# Recognizing a Loop and Helix Surface on an Ester Cyclase

Exposed loops pose a chemical problem for a binder: their nonpolar side chains lie among backbone groups that need hydrogen-bond partners once water is displaced. This site, on an ester cyclase from Chloroflexota, combined such loops with stretches of helix.

Target sequence: MMSLEENKALMRQLTEEFINKGNLDAADDFFAADFINHNPRPGMTPDLEGLKQYVSMMRSAFPDLRIEEVDVIAEGDKVVGMGTAIGTHKGDFGGIPPTDKQITVSVISIIRIAGGKVVERWNITDQLSMLQQLGILPTPGQ

Starting 64-residue minibinder: SNWKIRDGVIERAKAVANLLPPEDKEEAREFIEELKESDPDLSEDEQEEFEEKMIELGERVKDF

The predicted pose of the binder on its target:
Amino acid sequence: MMSLEENKALMRQLTEEFINKGNLDAADDFFAADFINHNPRPGMTPDLEGLKQYVSMMRSAFPDLRIEEVDVIAEGDKVVGMGTAIGTHKGDFGGIPPTDKQITVSVISIIRIAGGKVVERWNITDQLSMLQQLGILPTPGQ
Amino acid sequence: SNWKIRDGVIERAKAVANLLPPEDKEEAREFIEELKESDPDLSEDEQEEFEEKMIELGERVKDF
Repeated sequence: MMSLEENKALMRQLTEEFINKGNLDAADDFFAADFINHNPRPGMTPDLEGLKQYVSMMRSAFPDLRIEEVDVIAEGDKVVGMGTAIGTHKGDFGGIPPTDKQITVSVISIIRIAGGKVVERWNITDQLSMLQQLGILPTPGQ
Repeated sequence: SNWKIRDGVIERAKAVANLLPPEDKEEAREFIEELKESDPDLSEDEQEEFEEKMIELGERVKDF
């Protein structure tokens, strides 16, 4: 079993390479072959290919997308990453042409690590706030 | 504002429908058909009703 600090380092490396740099090919080095994504975007498979497809879609809509770390917590074989997703709407998103609006939203991800690789993932993004920031949903008091 | 104009709400409802899981898309399409029957300039009551419906549908846009 890797140390808790090694597990935290894996989460940080994954976030930087896979998400922030958009290096989808590097993901094969982080994820186990039998990886399960418990929160797949509808229409995408609950595996690494589905997660790559999702990241590709998001980076197409938000080419400058990045996750800024708020905190990383590890216990046992799990790591919780708390972050802020930041991006500018420069590509098509859900049929909406670029609005040039910036989004800033909270993201919480949990991974389980076995054999030095990610075997499971859970993820929650504040999608309501994101859609409100993009003007797709109303904001209170408008 | 786009929330006062029927066609602005329709555009946003279409965007939400595109982002919804398959099982929720039909409800969004039904809402769009309801919107098409409304006046082009929405009353305050219609604005409130449609905004509440939009939030309800938007909450079903799943995490990633």

All structures and outcomes here were computed, and no binder was made or tested. Each trial applied substitutions to the best binder so far, called the parent, and was compared with it.

## The first helix and the outer contacts

Trial 1 combined Ala15→Pro and Asp63→Glu. Ala15 had rested on the target's Ile96, while Asp63 only grazed the region around target Asn39. The pair ranked worse. Glu63 gained a salt bridge to target Arg121 and hydrogen bonds to Asn123 and Gln127, but binder Asn18 lost its bond to target Gly94. Proline may have distorted the helix, although neither substitution was tested alone.

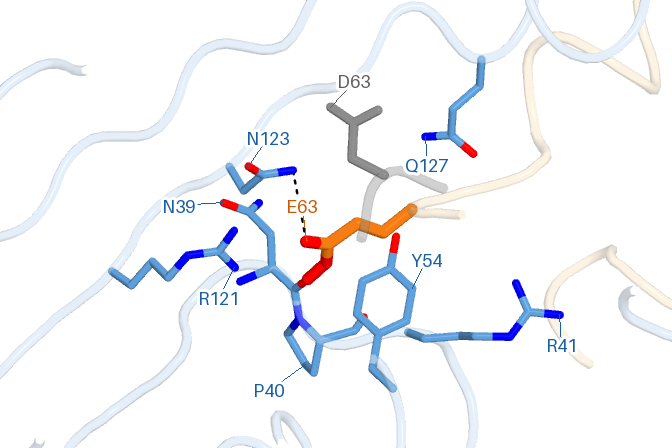
Asp63→Glu near target Asn39, Arg121, Asn123 and Gln127, with the old side chain gray, the new one orange and target residues blue. These views use one predicted model apiece and draw its polar contacts as dashes; the discussion ignores those that don't recur across predictions.

In trial 2, Glu51→Arg and Glu59→Phe replaced third-helix residues lying against the target's Pro138 and Leu128, respectively. The modelled interaction became much weaker. Both new side chains kept the same partners, so the contacts did not explain the decline.

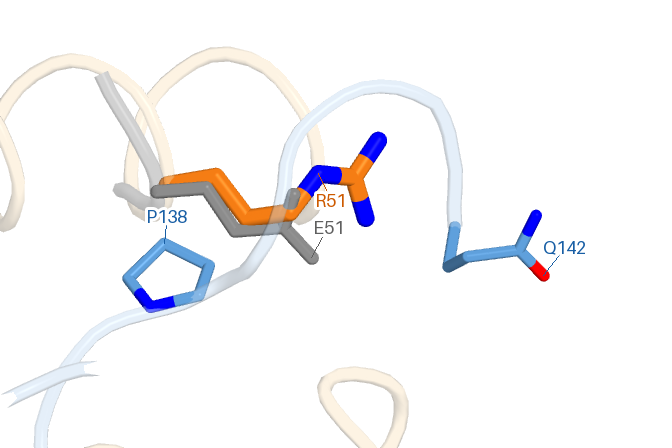
Glu51→Arg beside target Pro138 and Gln142.

Trial 3 made Leu19→Tyr, where leucine had touched the target's Phe93 and Gly94. This variant ranked far lower. Tyrosine hydrogen-bonded to the backbone of both and reached target Arg41, but binder Pro21 left target Pro42. Accommodating the larger ring may have cost more than the bonds returned.

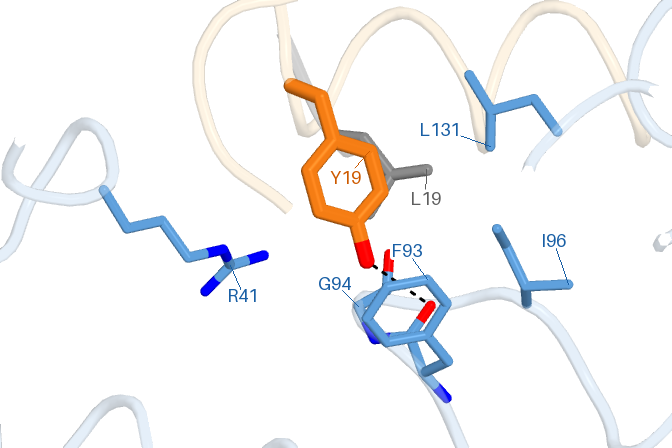
Leu19→Tyr with target Arg41, Phe93 and Gly94.

## The C-terminal tail and its neighbors

Trial 4 introduced Phe64→Leu at the binder's last residue, whose ring had lain against target Tyr54 and Thr125. The substitution was predicted to stabilize the complex greatly, and it entered the parent. Leucine settled among the target's Phe93, Gln127, Met130 and Leu131, with its backbone bonded to Tyr54, while binder Asp63 closed on target Asn39 and Pro40. The smaller, flexible side chain probably seated the tail better.

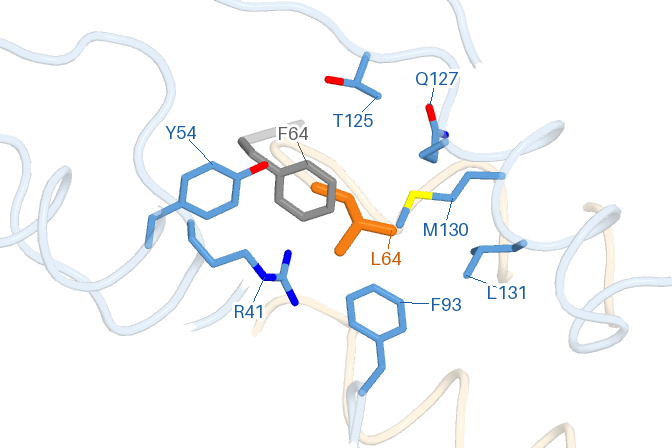
Phe64→Leu among target Tyr54, Phe93, Gln127, Met130 and Leu131.

Val61→His, in trial 5, altered a residue that touched target Leu131 and bonded through its backbone to target Gln127. The design ranked far worse. No reliable bound arrangement emerged, leaving only the inference that a larger, polar side chain fitted poorly.

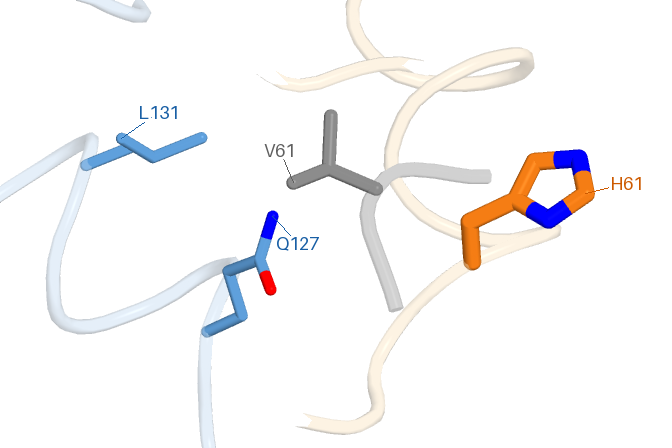
Val61→His near target Gln127 and Leu131.

Trial 6 tested Lys62→Tyr, where the lysine's backbone had bonded to target Arg41. It was predicted to be very harmful. The ring lay against the target's Arg41, Pro42 and Gln127, but the backbone bonds from binder positions 19, 61 and 62 disappeared. The added bulk seemed to disturb the tail's alignment.

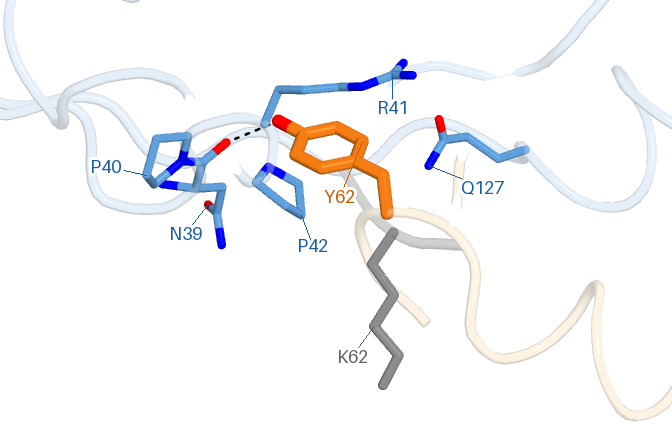
Lys62→Tyr beside target Arg41, Pro42 and Gln127.

Trial 7 paired Ala15→Ile with Asp63→Asn. The alanine had touched target Ile96, and the aspartate had bonded to target Asn39 and leaned on Pro40. The modelled interaction grew stronger, and both substitutions were carried forward. Ile15 reached target Ile136, while binder Leu19 now covered Ile96. Asn63, whose amide can donate hydrogen bonds, engaged the backbone of Pro40. The binder's backbone also bonded to target Gln127 at positions 63 and 64, and to Arg41 at 64. These gains apparently outweighed lost contacts at binder positions 18, 19 and 21, but the credit could not be divided.

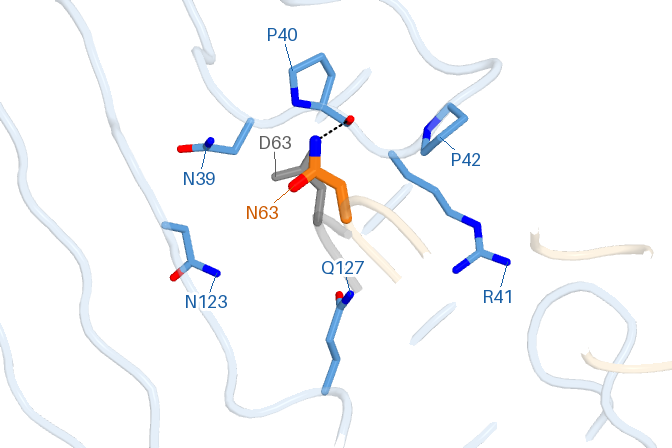
Asp63→Asn with target Asn39, Pro40, Arg41 and Gln127.

## The two ends of the chain

In trial 8, Trp3→Gly removed an indole that had spread across the target's Ile136, Leu137 and Pro138. The variant ranked lower. Glycine made no lasting contact, and binder Arg12 lost its bond to target Gly135. The tryptophan had probably both buried this nonpolar loop and steadied nearby contacts.

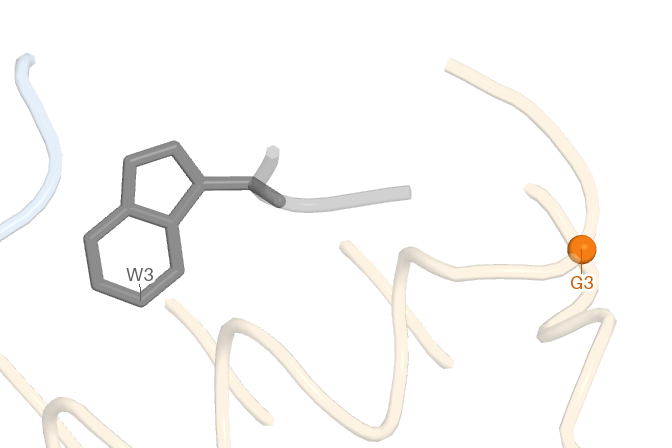
Trp3→Gly, with the old binder laid onto the new pose and no target residue close enough to draw.

Trial 9 applied the reversal Leu64→Phe to a leucine nestled against target Phe93, Gln127 and Leu131. It was predicted to destabilize the complex. The ring additionally touched the target's Arg41, Ile96 and Met130, but binder Leu19 lost Ile96. Phenylalanine may have crowded its neighbor, so that wider contact did not mean better fit.

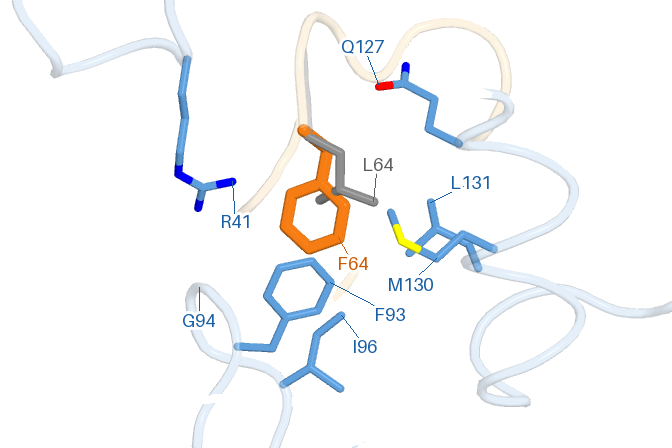
Leu64→Phe among target Arg41, Phe93, Ile96, Met130 and Leu131.

Trial 10 joined Lys4→Pro, at a residue with no persistent target contact, to Leu64→Ile, at the same tail position. Together they ranked far worse. Ile64 retained leucine's partners and Pro4 found none, but binder Trp3 left the target's Ile136–Pro138 stretch. Proline may have redirected the N-terminal loop, though a cost from isoleucine could not be excluded.

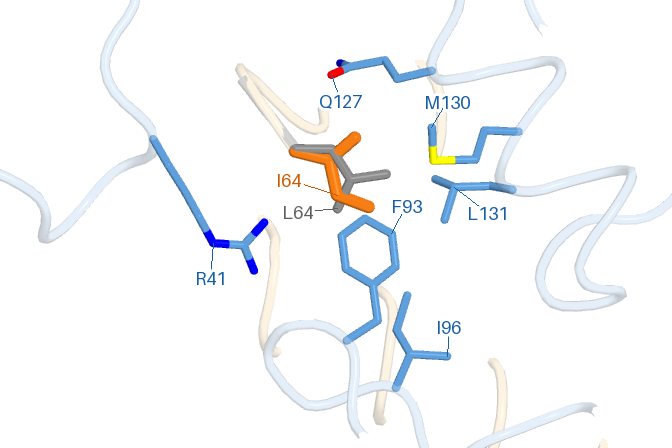
Leu64→Ile beside target Phe93, Gln127 and Leu131.

## Around the Gly135–Pro138 loop and Gln127

Trial 11 comprised Gly58→Met and Asn63→Gln. The glycine had just brushed target Leu137, while the asparagine engaged target Asn39, Pro40 and Gln127. The pair ranked much lower, and its placement on the target was uncertain. Methionine might have lacked room, or the longer amide might have missed its partner.

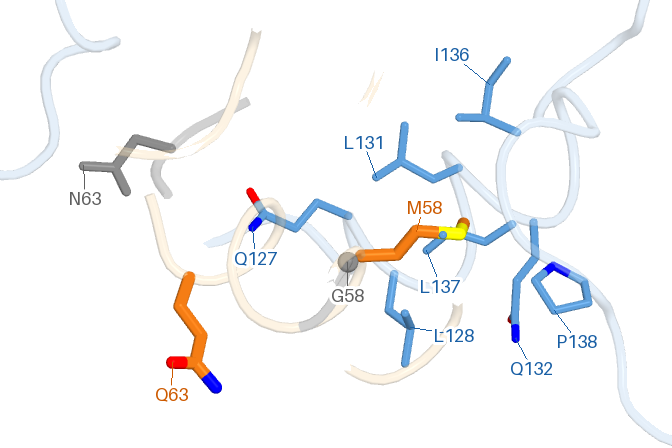
Gly58→Met and Asn63→Gln, with the variant laid onto the earlier design's pose near target Gln127, Leu131 and Leu137.

Arg12→Lys and Glu51→Asp made up trial 12. Arg12 had bonded to the backbone of target Gly135 and lain along Ile136, and Glu51 had touched target Pro138. The modelled interaction weakened. Asp51 kept its contact, but Lys12 scarcely reached the loop, and binder Trp3 came away too. Lysine preserved the charge without the flat, far-reaching guanidinium group, a plausible cause that this pairing did not isolate.

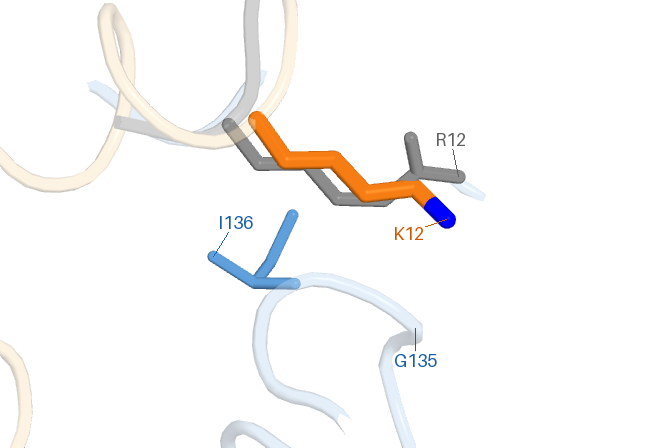
Arg12→Lys near target Gly135 and Ile136.

Trial 13 examined Val61→Gln, where valine's backbone was bonded to target Gln127. The prediction was of a large destabilization. Glutamine bonded to Gln127 through its side chain instead, while binder Leu64 lost its packing there and its bond to target Arg41. As with histidine, a larger polar group seemed to unsettle the tail.

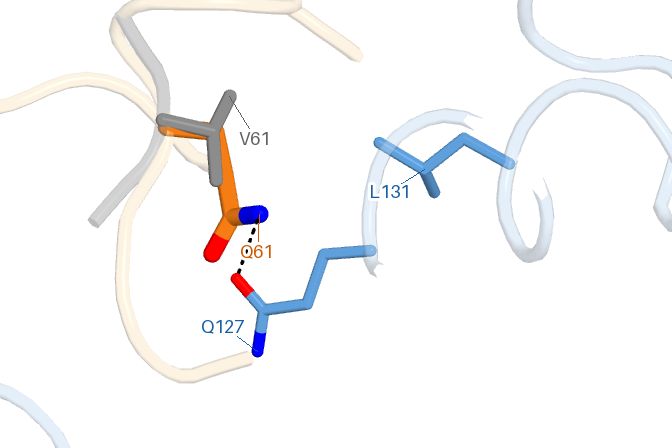
Val61→Gln beside target Gln127 and Leu131.

In trial 14, Ser1→Ala changed a residue that skimmed target Gln142, and Glu51→Phe changed one resting on target Pro138. The combination was predicted to be harmful. Ala1 had no stable partner, while Phe51 touched both Pro138 and Gln142. The contacts offered no clear reason.

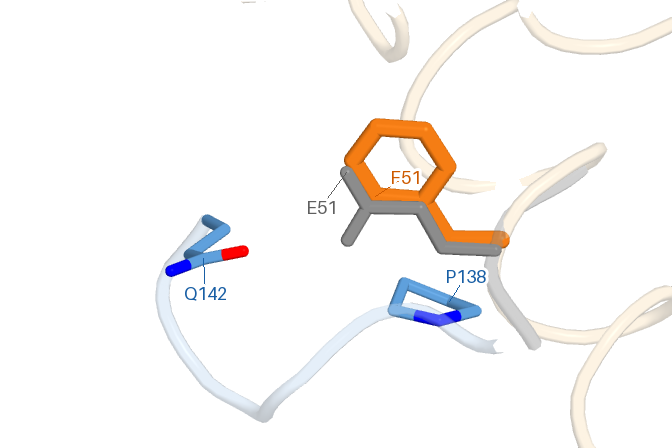
Glu51→Phe with target Pro138 and Gln142.

## The first helix at Ile96

Trial 15 combined Ser1→Asp, again at the edge by target Gln142, with Leu19→Ile, where leucine covered target Ile96. The design ranked far lower. The binder shifted, leaving Asp1 without a regular partner and Ile19 only grazing the target's Arg41, Gln127 and Leu131, while binder Trp3 moved toward Ile96. Isoleucine's branching near the backbone may have spoiled the fit, but Asp1 could also have contributed.

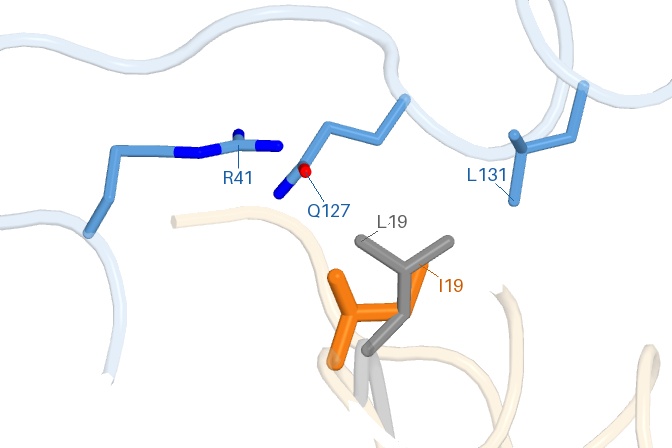
Leu19→Ile near target Arg41, Gln127 and Leu131, with the old binder laid onto the new pose.

Trial 16 returned to Leu19→Tyr, now in a parent whose leucine rested on target Ile96. The modelled interaction became far weaker. The binder again shifted, placing tyrosine against target Gln127 and Leu131 and pulling binder Trp3 off the Ile136–Pro138 stretch. Together with trial 3, this suggested that position 19 accommodated the bulky ring poorly.

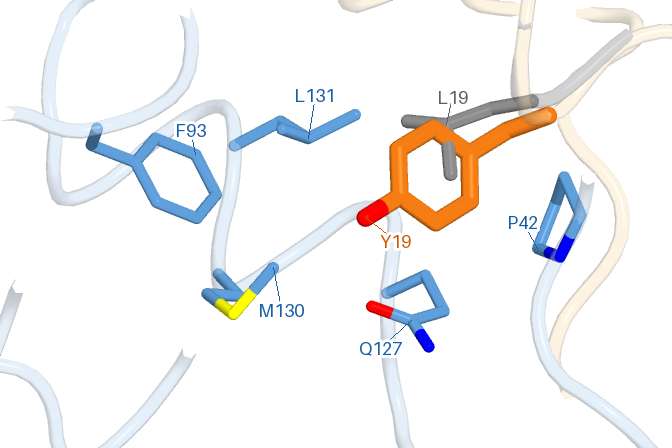
Leu19→Tyr near target Gln127 and Leu131, with the old binder laid onto the new pose.

## What the site favored

The best design came from trial 7 and carried Ala15→Ile, Asp63→Asn and Phe64→Leu. It ranked far better than the start, with a confidently predicted interface.

Its sequence: SNWKIRDGVIERAKIVANLLPPEDKEEAREFIEELKESDPDLSEDEQEEFEEKMIELGERVKNL

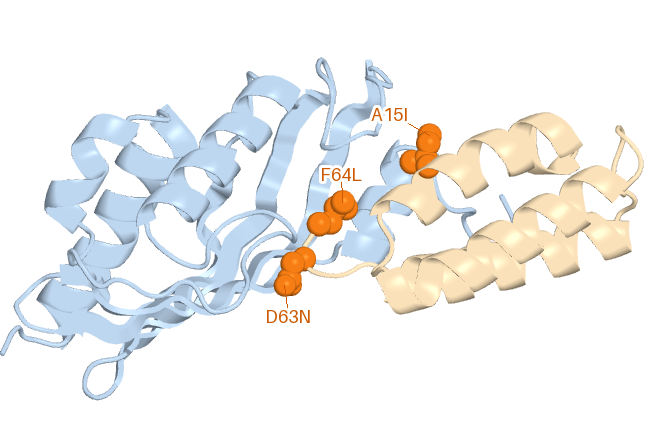
The whole final complex, with the target pale blue, the binder pale orange and side chains that differ from the start as orange spheres.

The predictions favored a closely fitted binder tail: compact Val61, lysine rather than tyrosine at 62, and Leu64 against the target's Phe93 and Leu131, with backbone hydrogen bonds to target Arg41 and Gln127. Asn63, bonding to target Pro40, and Ile15, touching target Ile136, were favored as a pair.

Elsewhere, they favored the binder's Leu19 on target Ile96, a broad aromatic Trp3 over target Ile136–Pro138 and, less certainly, Arg12 at the backbone of target Gly135. Binder Glu51, Met54, Ile55 and Glu59 completed the packing against target Leu128, Leu137 and Pro138, though none was varied alone.

The predictions argued against aromatic rings at binder positions 19, 62 and 64, larger polar residues at 61 and glycine at 3. Prolines at 4 and 15 were suspect but appeared only in pairs. Above all, they disfavored gaining a new contact at the price of the tail's backbone bonds or the tryptophan's packing.